# Reshaping an antibody interface with thioredoxin

The antibody covered a surface of bovine mitochondrial thioredoxin that ran from an acidic loop, past an exposed tryptophan, to a mostly hydrophobic patch edged with charges. All structures and binding outcomes described here were computed, not measured.

Target: TFNIQDGPDFQDRVVNSETPVVVDFHAQWCGPCKILGPRLEKVVAKQHGKVVMAKVDIDDHTDLALEYEVSAVPTVLAMKNGDVVDKFVGIKDEDQLEAFLKKLIG

Starting Fv: VH: QVQLVQSGAEVKKPGASVKVSCKASGYTFTSHYMNWVRQAPRQGLEWMGMIEPKNDVTRYAQKFKDRVTMTRDTSTSTVYMELSSLRSEDTAVYYCARLDLAVTEGEPDNYWGQGTLVTVSS VL: DIVMTQTPLSLSVTPGQPASISCRSSESLLVLDDINLLYWYLHKPGQPPQLLIYLASNRFSGVPDRFSGSGSGTDFTLKISRVEAEDVGVYYCMQDLQLPLTFGGGTKVEIK

Co-folded model of the target and the binder:
């Protein structure tokens, strides 16, 4: 799990990633984000490196939030080969998160 | 030790503006949002908005959106809240507060300034 | 906006007697089946608000164990098992599920 630092960082570690990436768009003021984030990290860890998790603070990276049409938090994107292949808005339980990741991994 | 020190009490006439300052110390100023909350005698506590000092990002409660402006000066670690077109119902104690509320480890932040009384009277 | 409704508006309590304050939210504050984004504050005259309870039931450090929070979803309760003189003030519930942060209307607690 890693926090995106800037646009080039996102390009290198998410868009150009050889491994599928879940991207967690969040904000420090978002109570639900503070709850979802650790839960998603836990479920990602169970995948033993088949997926990685990137975190984007929408107030630090308003350009990324705009580019990916993120208007609410939390929003989670599933990305593969630089493309968004799935997303959800809001909170999911562990079973829903596992299902989301299975679609991304295959 | 985290401290939030606010500017002194103000008396204003209806239609005027007020600008309250909040100087932060004891932590990295740019790492945390600053909230503004007011306490009016008949209305209780109201969240007015917040500012992220790092990027100058603001979010305002809809009630105040057209009348409030929050700014900051990172060189003095100070945030400002300006409320315009004052009315008698804006008479309140205004607080700045650092609040990191939803935590998974440890305890939430609970750091408040001492409050600034703003009285609006004709 | 999430509306927070507190009852009663005021309590006059004999020292040493219990007090109970109710808070109802217009939307569920429960996330992930076990976490409620609800907070209780005490506001004493001349002082900033003080956090008492976070996440519905956790006492903030330094808060006496006579204070307890309970409830889930839309209905929450703050209890003071034995009210003391220092407990006088206005109690507020607050939600952190979404912006704007919203508070209940307050419950004034006085000693009889």
């Amino acid at each position: 799990t890693f926090n995106i630092q800037d646009g080039p960082d996102f390009q290198d570690r998410v868009v150009n990633s050889e491994t599928p990436v879940v991207v967690d768009f969040h904000a420090q003021w978002c109570g639900p984000c503070k709850i979802l984030g650790p839960r998603l990290e836990k479920v990602v860890a169970k995948q033993h490196g088949k997926v990685v998790m990137a975190k984007v603070d929408i107030d630090d990276h308003t350009d990324l939030a705009l580019e990916y049409e993120v208007s609410a938090v939390p929003t989670v994107l599933a990305m593969k080969n630089g493309d968004v292949v799935d997303k959800f808005v809001g909170i999911k339980d562990e079973d829903q998160l596992e299902a989301f990741l299975k679609k991304l991994i295959g | 030790q985290v401290q939030l020190v606010q500017s002194g009490a103000e008396v204003k006439k209806p239609g005027a503006s007020v600008k309250v300052s909040c100087k932060a110390s004891g932590y990295t100023f740019t790492s945390h949002y600053m909230n503004w909350v007011r306490q009016a005698p008949r209305q209780g506590l109201e969240w007015m908005g917040m500012i992220e000092p790092k990027n100058d990002v603001t979010r305002y409660a809809q009630k105040f959106k057209d009348r409030v402006t929050m700014t900051r000066d990172t060189s003095t670690s100070t945030v400002y809240m300006e409320l315009s077109s004052l009315r008698s119902e804006d008479t309140a104690v205004y607080y700045c507060a650092r609040l990191d509320l939803a935590v998974t480890e440890g305890e939430p932040d609970n750091y408040w300034g001492q409050g600034t009384l703003v009285t609006v009277s004709s | 906006d999430i509306v927070m409704t507190q009852t009663p508006l005021s309590l006059s309590v004999t020292p040493g007697q219990p007090a109970s304050i109710s808070c109802r939210s217009s939307e569920s504050l429960l996330v992930l089946d076990d976490i409620n984004l609800l907070y209780w504050y005490l506001h004493k005259p001349g002082q900033p608000p003080q956090l008492l309870i976070y996440l519905a039931s956790n006492r903030f450090s330094g808060v006496p164990d006579r204070f307890s929070g309970s409830g889930s979803g839309t209905d929450f309760t703050l209890k003071i098992s034995r009210v003391e003189a220092e407990d006088v003030g206005v109690y507020y519930c607050m939600q952190d599920l979404q912006l704007p942060l919203t508070f209940g209307g307050g419950t004034k607690v006085e000693i009889k």

Antibody residues carry HC (heavy chain) or LC (light chain), and unlabelled residues belong to the target. Numbering is sequential along each chain. Each variant was built on, and compared with, the best design so far: the incumbent.

## 1. HC N55I, HC A102S, LC L32F

Mutating HC N to I at position 55, HC A to S at 102 and LC L to F at 32 gave a poorer predicted binder. No reliable pose emerged, though isoleucine could not have kept the side-chain hydrogen bonds from HC N55 to D60 and the D59 backbone.

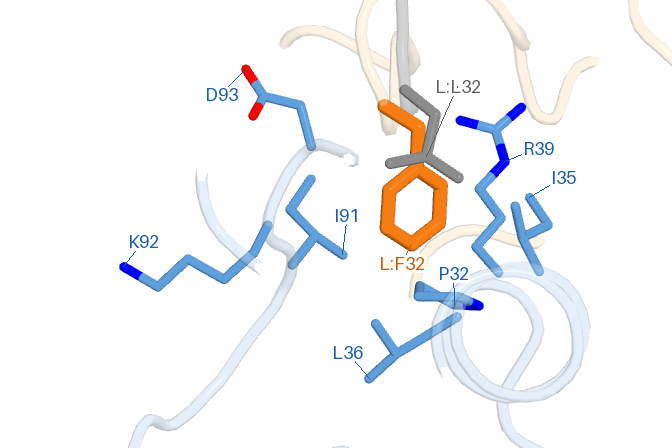
LC L32F near I35, R39 and I91, with the old side chain gray, the new one orange and target residues blue. Throughout, dashed lines are the polar contacts of just the one model drawn; a bond that most other predictions lack is treated as absent in the text.

## 2. LC L32I, LC I35A

With LC L to I at position 32 and I to A at 35, predicted binding was about the same, and the incumbent stayed. Both positions largely let go of target I35, perhaps offset by LC I32 reaching K92 and D93 and by a salt bridge from LC D33 to R39.

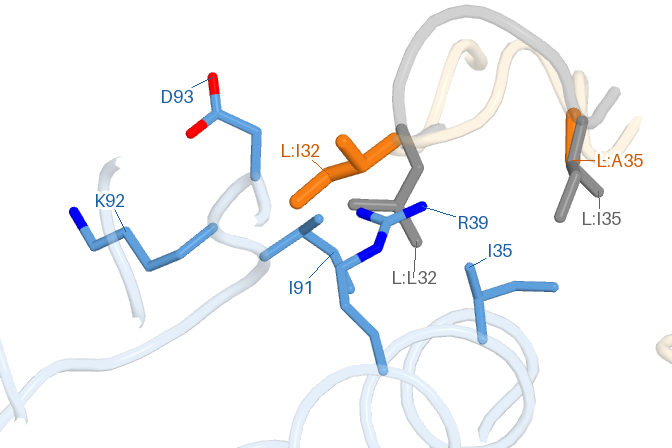
LC L32I and I35A beside target I35, R39 and I91.

## 3. HC E52R, HC N55T, LC F60L

Changing HC E to R at position 52, HC N to T at 55 and LC F to L at 60 improved the modelled interface, making this variant the incumbent. HC E52 had faced the like charges of D59 and D60, whereas arginine formed salt bridges with D57 and D60. That reversal probably outweighed the hydrogen bonds lost at HC 55. LC 60 made no steady contact before or after.

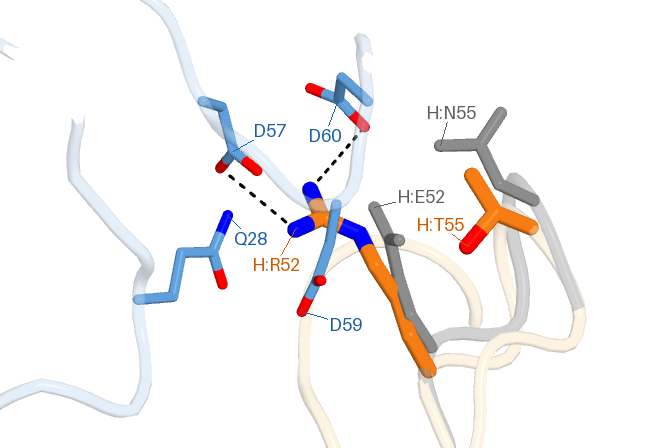
HC E52R and N55T beside D57, D59 and D60.

## 4. HC V57Y, HC R59L, LC D33L

Mutating HC V to Y at position 57, HC R to L at 59 and LC D to L at 33 made binding far less likely, by the model. The pose was uncertain, but leucine could not replace the salt bridge from HC R59 to D59.

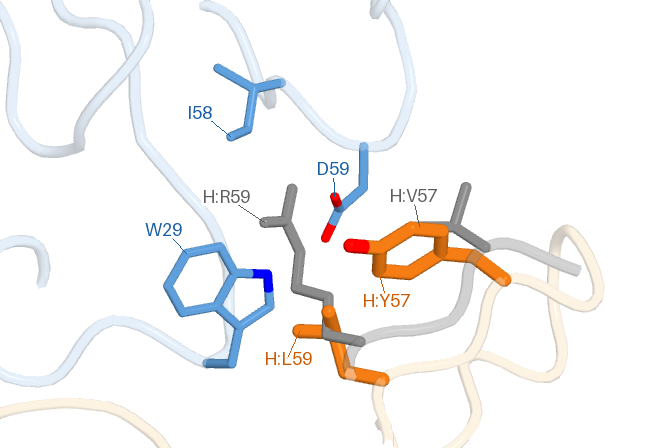
HC R59L and V57Y near W29 and D59.

## 5. HC R52N, HC N110D

The variant with HC R to N at position 52 and N to D at 110 was inferior by the score. Asparagine merely grazed D59 where arginine had paired with D57 and D60, while HC 110 still made no steady contact. This suggested that positive charge mattered at HC 52, beyond relief of repulsion.

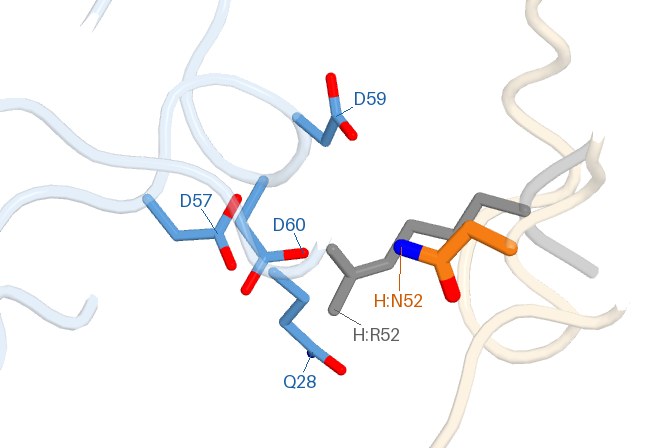
HC R52N beside D57, D59 and D60.

## 6. HC R52E, HC T55N

Reverting HC R to E at position 52 and T to N at 55 gave a poorer predicted binder. Asparagine regained its hydrogen bonds, but glutamate again faced D60. Because LC L60 remained, this comparison isolated the benefit of the HC pair.

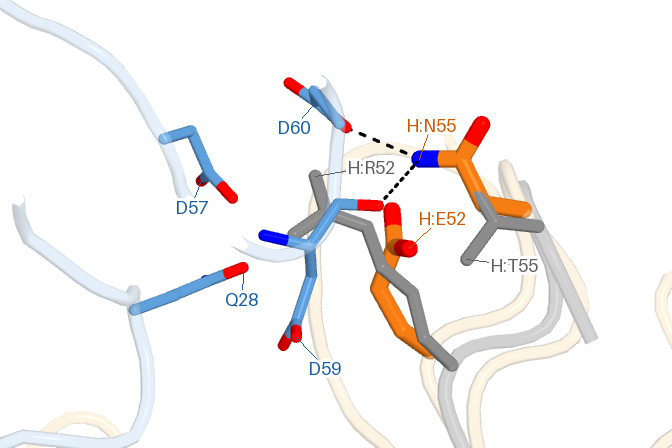
HC R52E and T55N beside D57, D59 and D60.

## 7. HC Y33P, HC D56G, HC A102S

With HC Y to P at position 33, D to G at 56 and A to S at 102, the variant was expected to be a far weaker binder. It could not be placed reliably. Proline lacks a backbone amide hydrogen and may have disrupted the loop where HC Y33 had met Q28, W29 and D59.

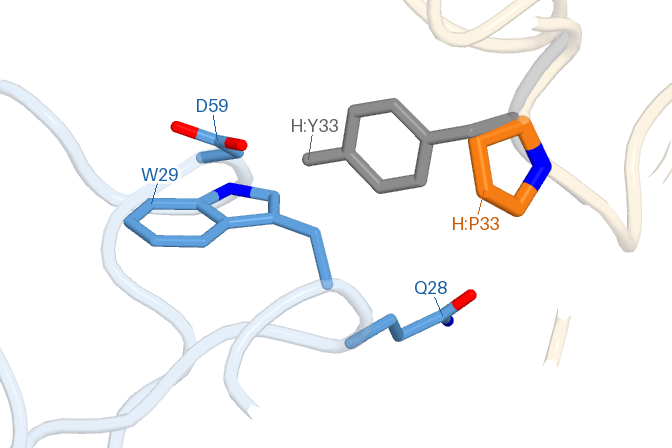
HC Y33P near Q28, W29 and D59, with the variant laid onto the incumbent's pose.

## 8. HC K54I, HC V57T

Mutating HC K to I at position 54 and V to T at 57 was far inferior by the score. In the incumbent, the lysine had formed a salt bridge with D60 and the valine had rested against D59. Either change could have hurt, and no dependable structure emerged.

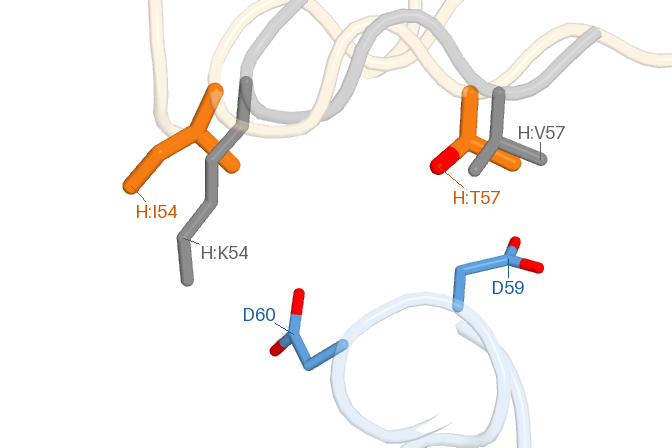
HC V57T and K54I beside D59 and D60.

## 9. HC T55R, LC V31W

HC T to R at position 55 with LC V to W at 31 gave a much poorer predicted binder. Its placement was unresolved, but tryptophan may have been too bulky where valine had fitted against target I35 and I91.

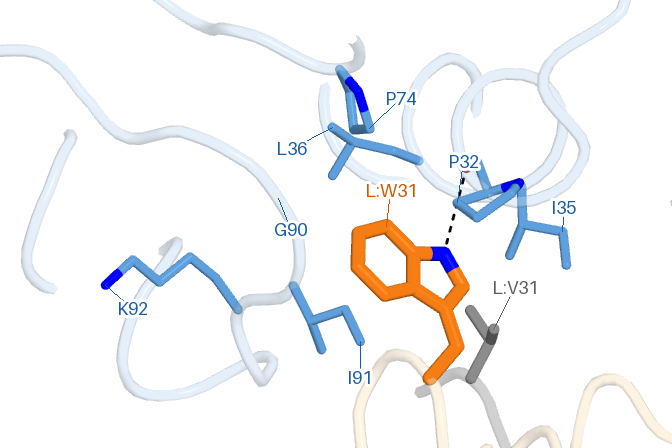
LC V31W near P32, I35 and I91.

## 10. HC Y33P, HC A102S, HC D109E

Changing HC Y to P at position 33, A to S at 102 and D to E at 109 made binding far less likely, by the model. The pose was again unreliable. Suspicion fell on the mutations shared with variant 7, including the polar serine where alanine had touched G31 and K34.

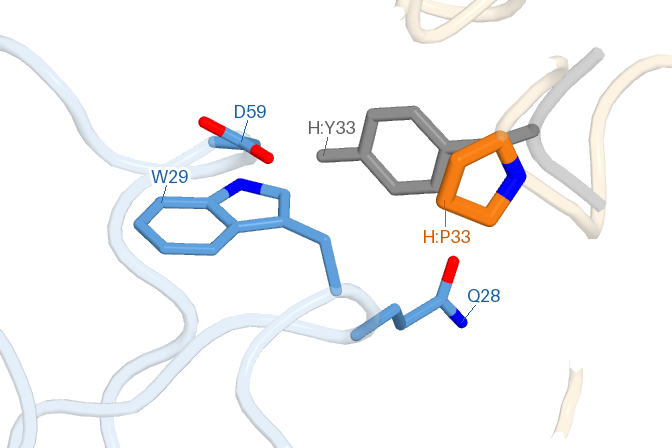
HC Y33P near Q28, W29 and D59.

## 11. HC Y33I, HC T104I

With HC Y to I at position 33 and T to I at 104, the variant was expected to be a stronger binder and became the incumbent. HC I33 gave up tyrosine's contacts with D59 but still lay against Q28 and W29, its backbone hydrogen-bonded to Q28. HC I104 settled on target I35, which threonine had only brushed.

Elsewhere, HC D100 gained a salt bridge to K34, HC R52 lost its bridge to D57, and LC V31 and LC L32 left target I35. Better hydrophobic fit was a plausible cause, although neither mutation was tested alone.

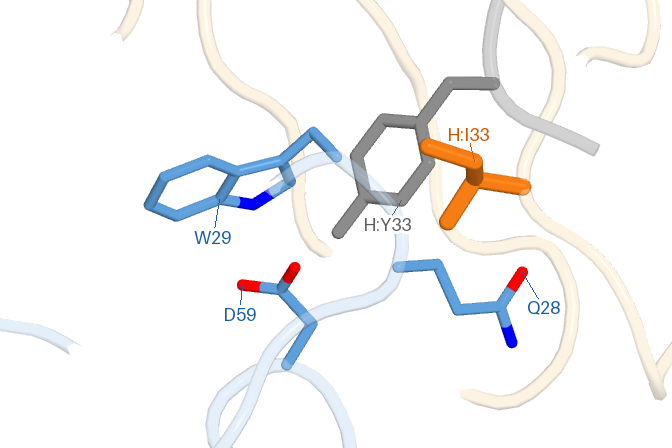
HC Y33I beside Q28, W29 and D59.

## 12. HC R59K, LC L32F

The modelled interface deteriorated with HC R to K at position 59 and LC L to F at 32. Phenylalanine added contacts with target I35 and L36, but lysine, despite its charge, kept only W29 and lost the D59 salt bridge. The backbone hydrogen bond between LC D96 and G31 also disappeared.

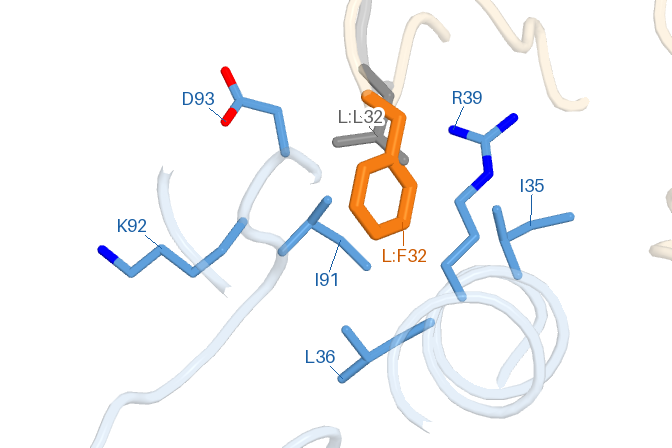
LC L32F among I35, L36, R39 and I91.

## 13. HC T55K, LC D34Y

HC T to K at position 55 with LC D to Y at 34 was inferior by the score. In this incumbent, threonine had hydrogen-bonded to the D59 backbone, and lysine did not. The bond from LC D96 to G31 was also lost, and tyrosine's new hydrogen bond to R39 apparently did not compensate.

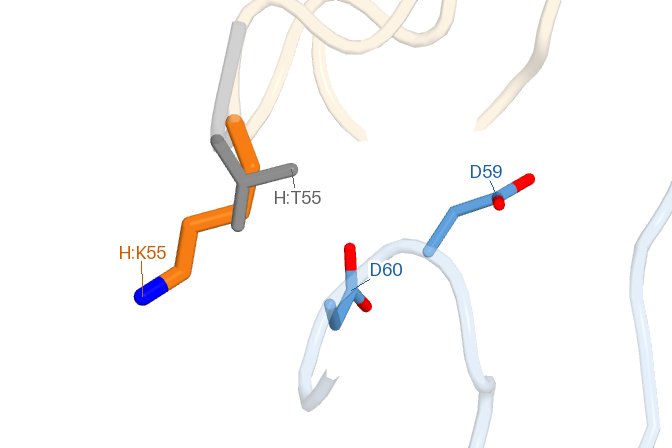
HC T55K beside D59 and D60.

## 14. HC I33P, LC I35D, LC L99G

Mutating HC I to P at position 33, LC I to D at 35 and LC L to G at 99 gave a far poorer predicted binder. No trustworthy pose remained, plausibly because the replaced hydrophobic side chains had covered W29 and target I35.

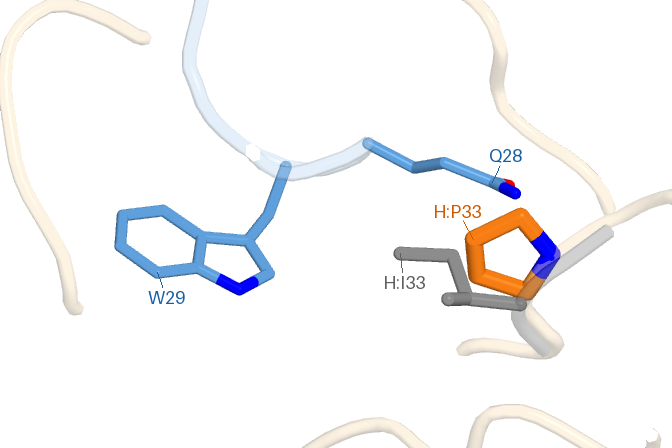
HC I33P near Q28 and W29, with the variant laid onto the incumbent's pose.

## 15. HC H32T, HC R59W, LC L99I

With HC H to T at position 32, HC R to W at 59 and LC L to I at 99, the modelled interface deteriorated sharply. HC 32 still only grazed Q28, and the other two still met W29. The likelier problem was D59, which lost its salt bridge and its contacts with HC T55 and HC V57.

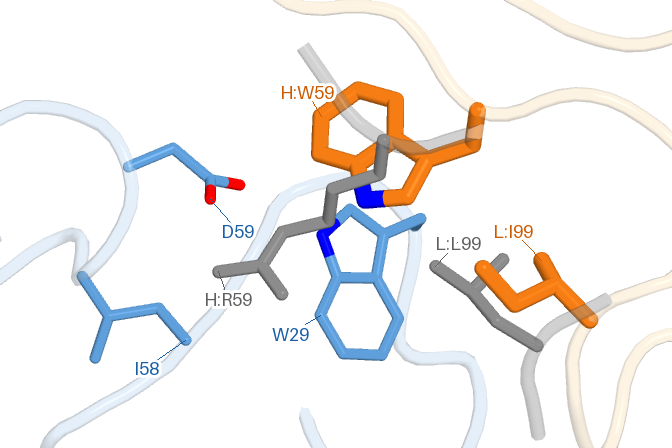
HC R59W and LC L99I around W29 and D59.

## 16. HC M50D, LC L97Y, LC L99R

Changing HC M to D at position 50, LC L to Y at 97 and LC L to R at 99 made binding far less likely, by the model. Tyrosine stayed on P32 and arginine hydrogen-bonded to the W29 backbone, but aspartate largely lost methionine's contact with W29. Burying charges beside that ring was probably costly, and LC D96 again lost G31.

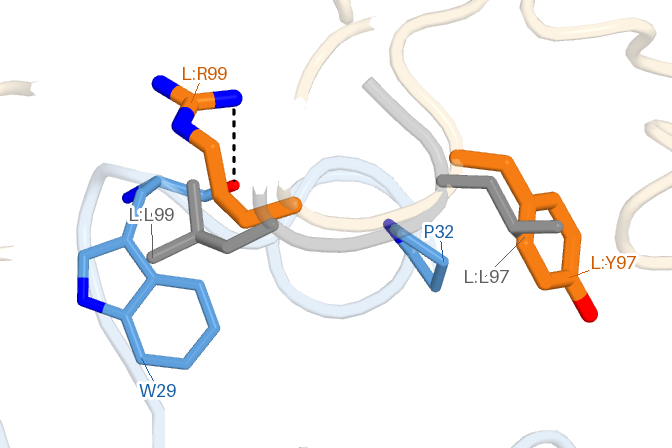
LC L97Y and L99R beside W29 and P32.

## 17. HC H32Y, HC A102K, LC V31I

With HC H to Y at position 32, HC A to K at 102 and LC V to I at 31, the variant was expected to be a much weaker binder. Without a dependable pose the cause was unclear, though lysine may have crowded G31 and repelled K34.

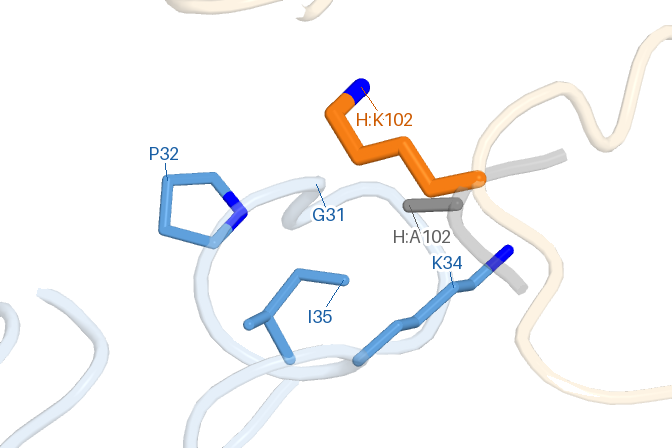
HC A102K near G31 and K34.

## 18. HC T55R, LC V31M

HC T to R at position 55 with LC V to M at 31 gave a poorer predicted binder. Arginine hydrogen-bonded to the backbone of D60 instead of D59, methionine added P32 to the I91 contact, and LC D33 paired with R39. These contacts did not readily explain the decline.

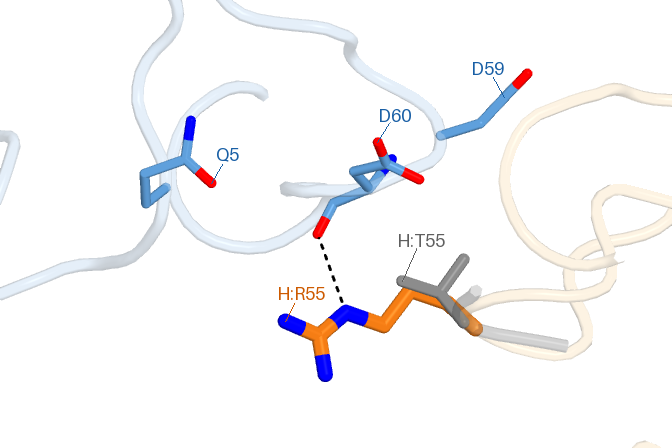
HC T55R near Q5, D59 and D60.

## The resulting design

Variant 11 was the best overall, carrying HC Y33I, E52R, N55T and T104I, plus LC F60L. It was a far better predicted binder than the start, although its interface was modelled with only moderate confidence.

Final Fv: VH: QVQLVQSGAEVKKPGASVKVSCKASGYTFTSHIMNWVRQAPRQGLEWMGMIRPKTDVTRYAQKFKDRVTMTRDTSTSTVYMELSSLRSEDTAVYYCARLDLAVIEGEPDNYWGQGTLVTVSS VL: DIVMTQTPLSLSVTPGQPASISCRSSESLLVLDDINLLYWYLHKPGQPPQLLIYLASNRLSGVPDRFSGSGSGTDFTLKISRVEAEDVGVYYCMQDLQLPLTFGGGTKVEIK

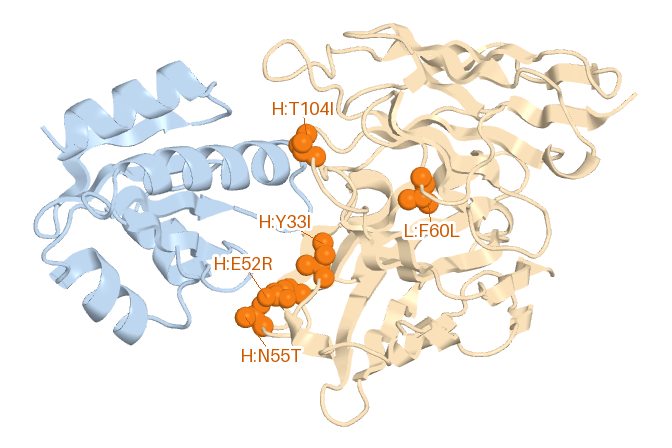
The final complex, with the target pale blue, the binder pale orange and side chains that differ from the start as orange spheres.

At the acidic loop, the predictions favored positive side chains in specific places: HC R52 and HC K54 facing D60, and HC R59 facing D59, supported by the compact HC T55 and HC V57. Variants that removed those charges fared worse, as did those adding lysine or arginine at HC 55.

Elsewhere they favored mostly hydrophobic side chains: HC I33, HC M50 and LC L99 around W29, LC L37 and LC L97 on P32, HC I104 and LC I35 on target I35, and LC V31 and LC L32 on I91. The small HC A102 fitted beside G31 and K34, which were also held by the LC D96 backbone and HC D100, respectively.

Since mutations always came in groups, individual preferences remained inferences. With that caveat, the predictions argued against an acid at HC 52, proline at HC 33, charges replacing the hydrophobic cover of W29, and much larger side chains at HC 102 or LC 31.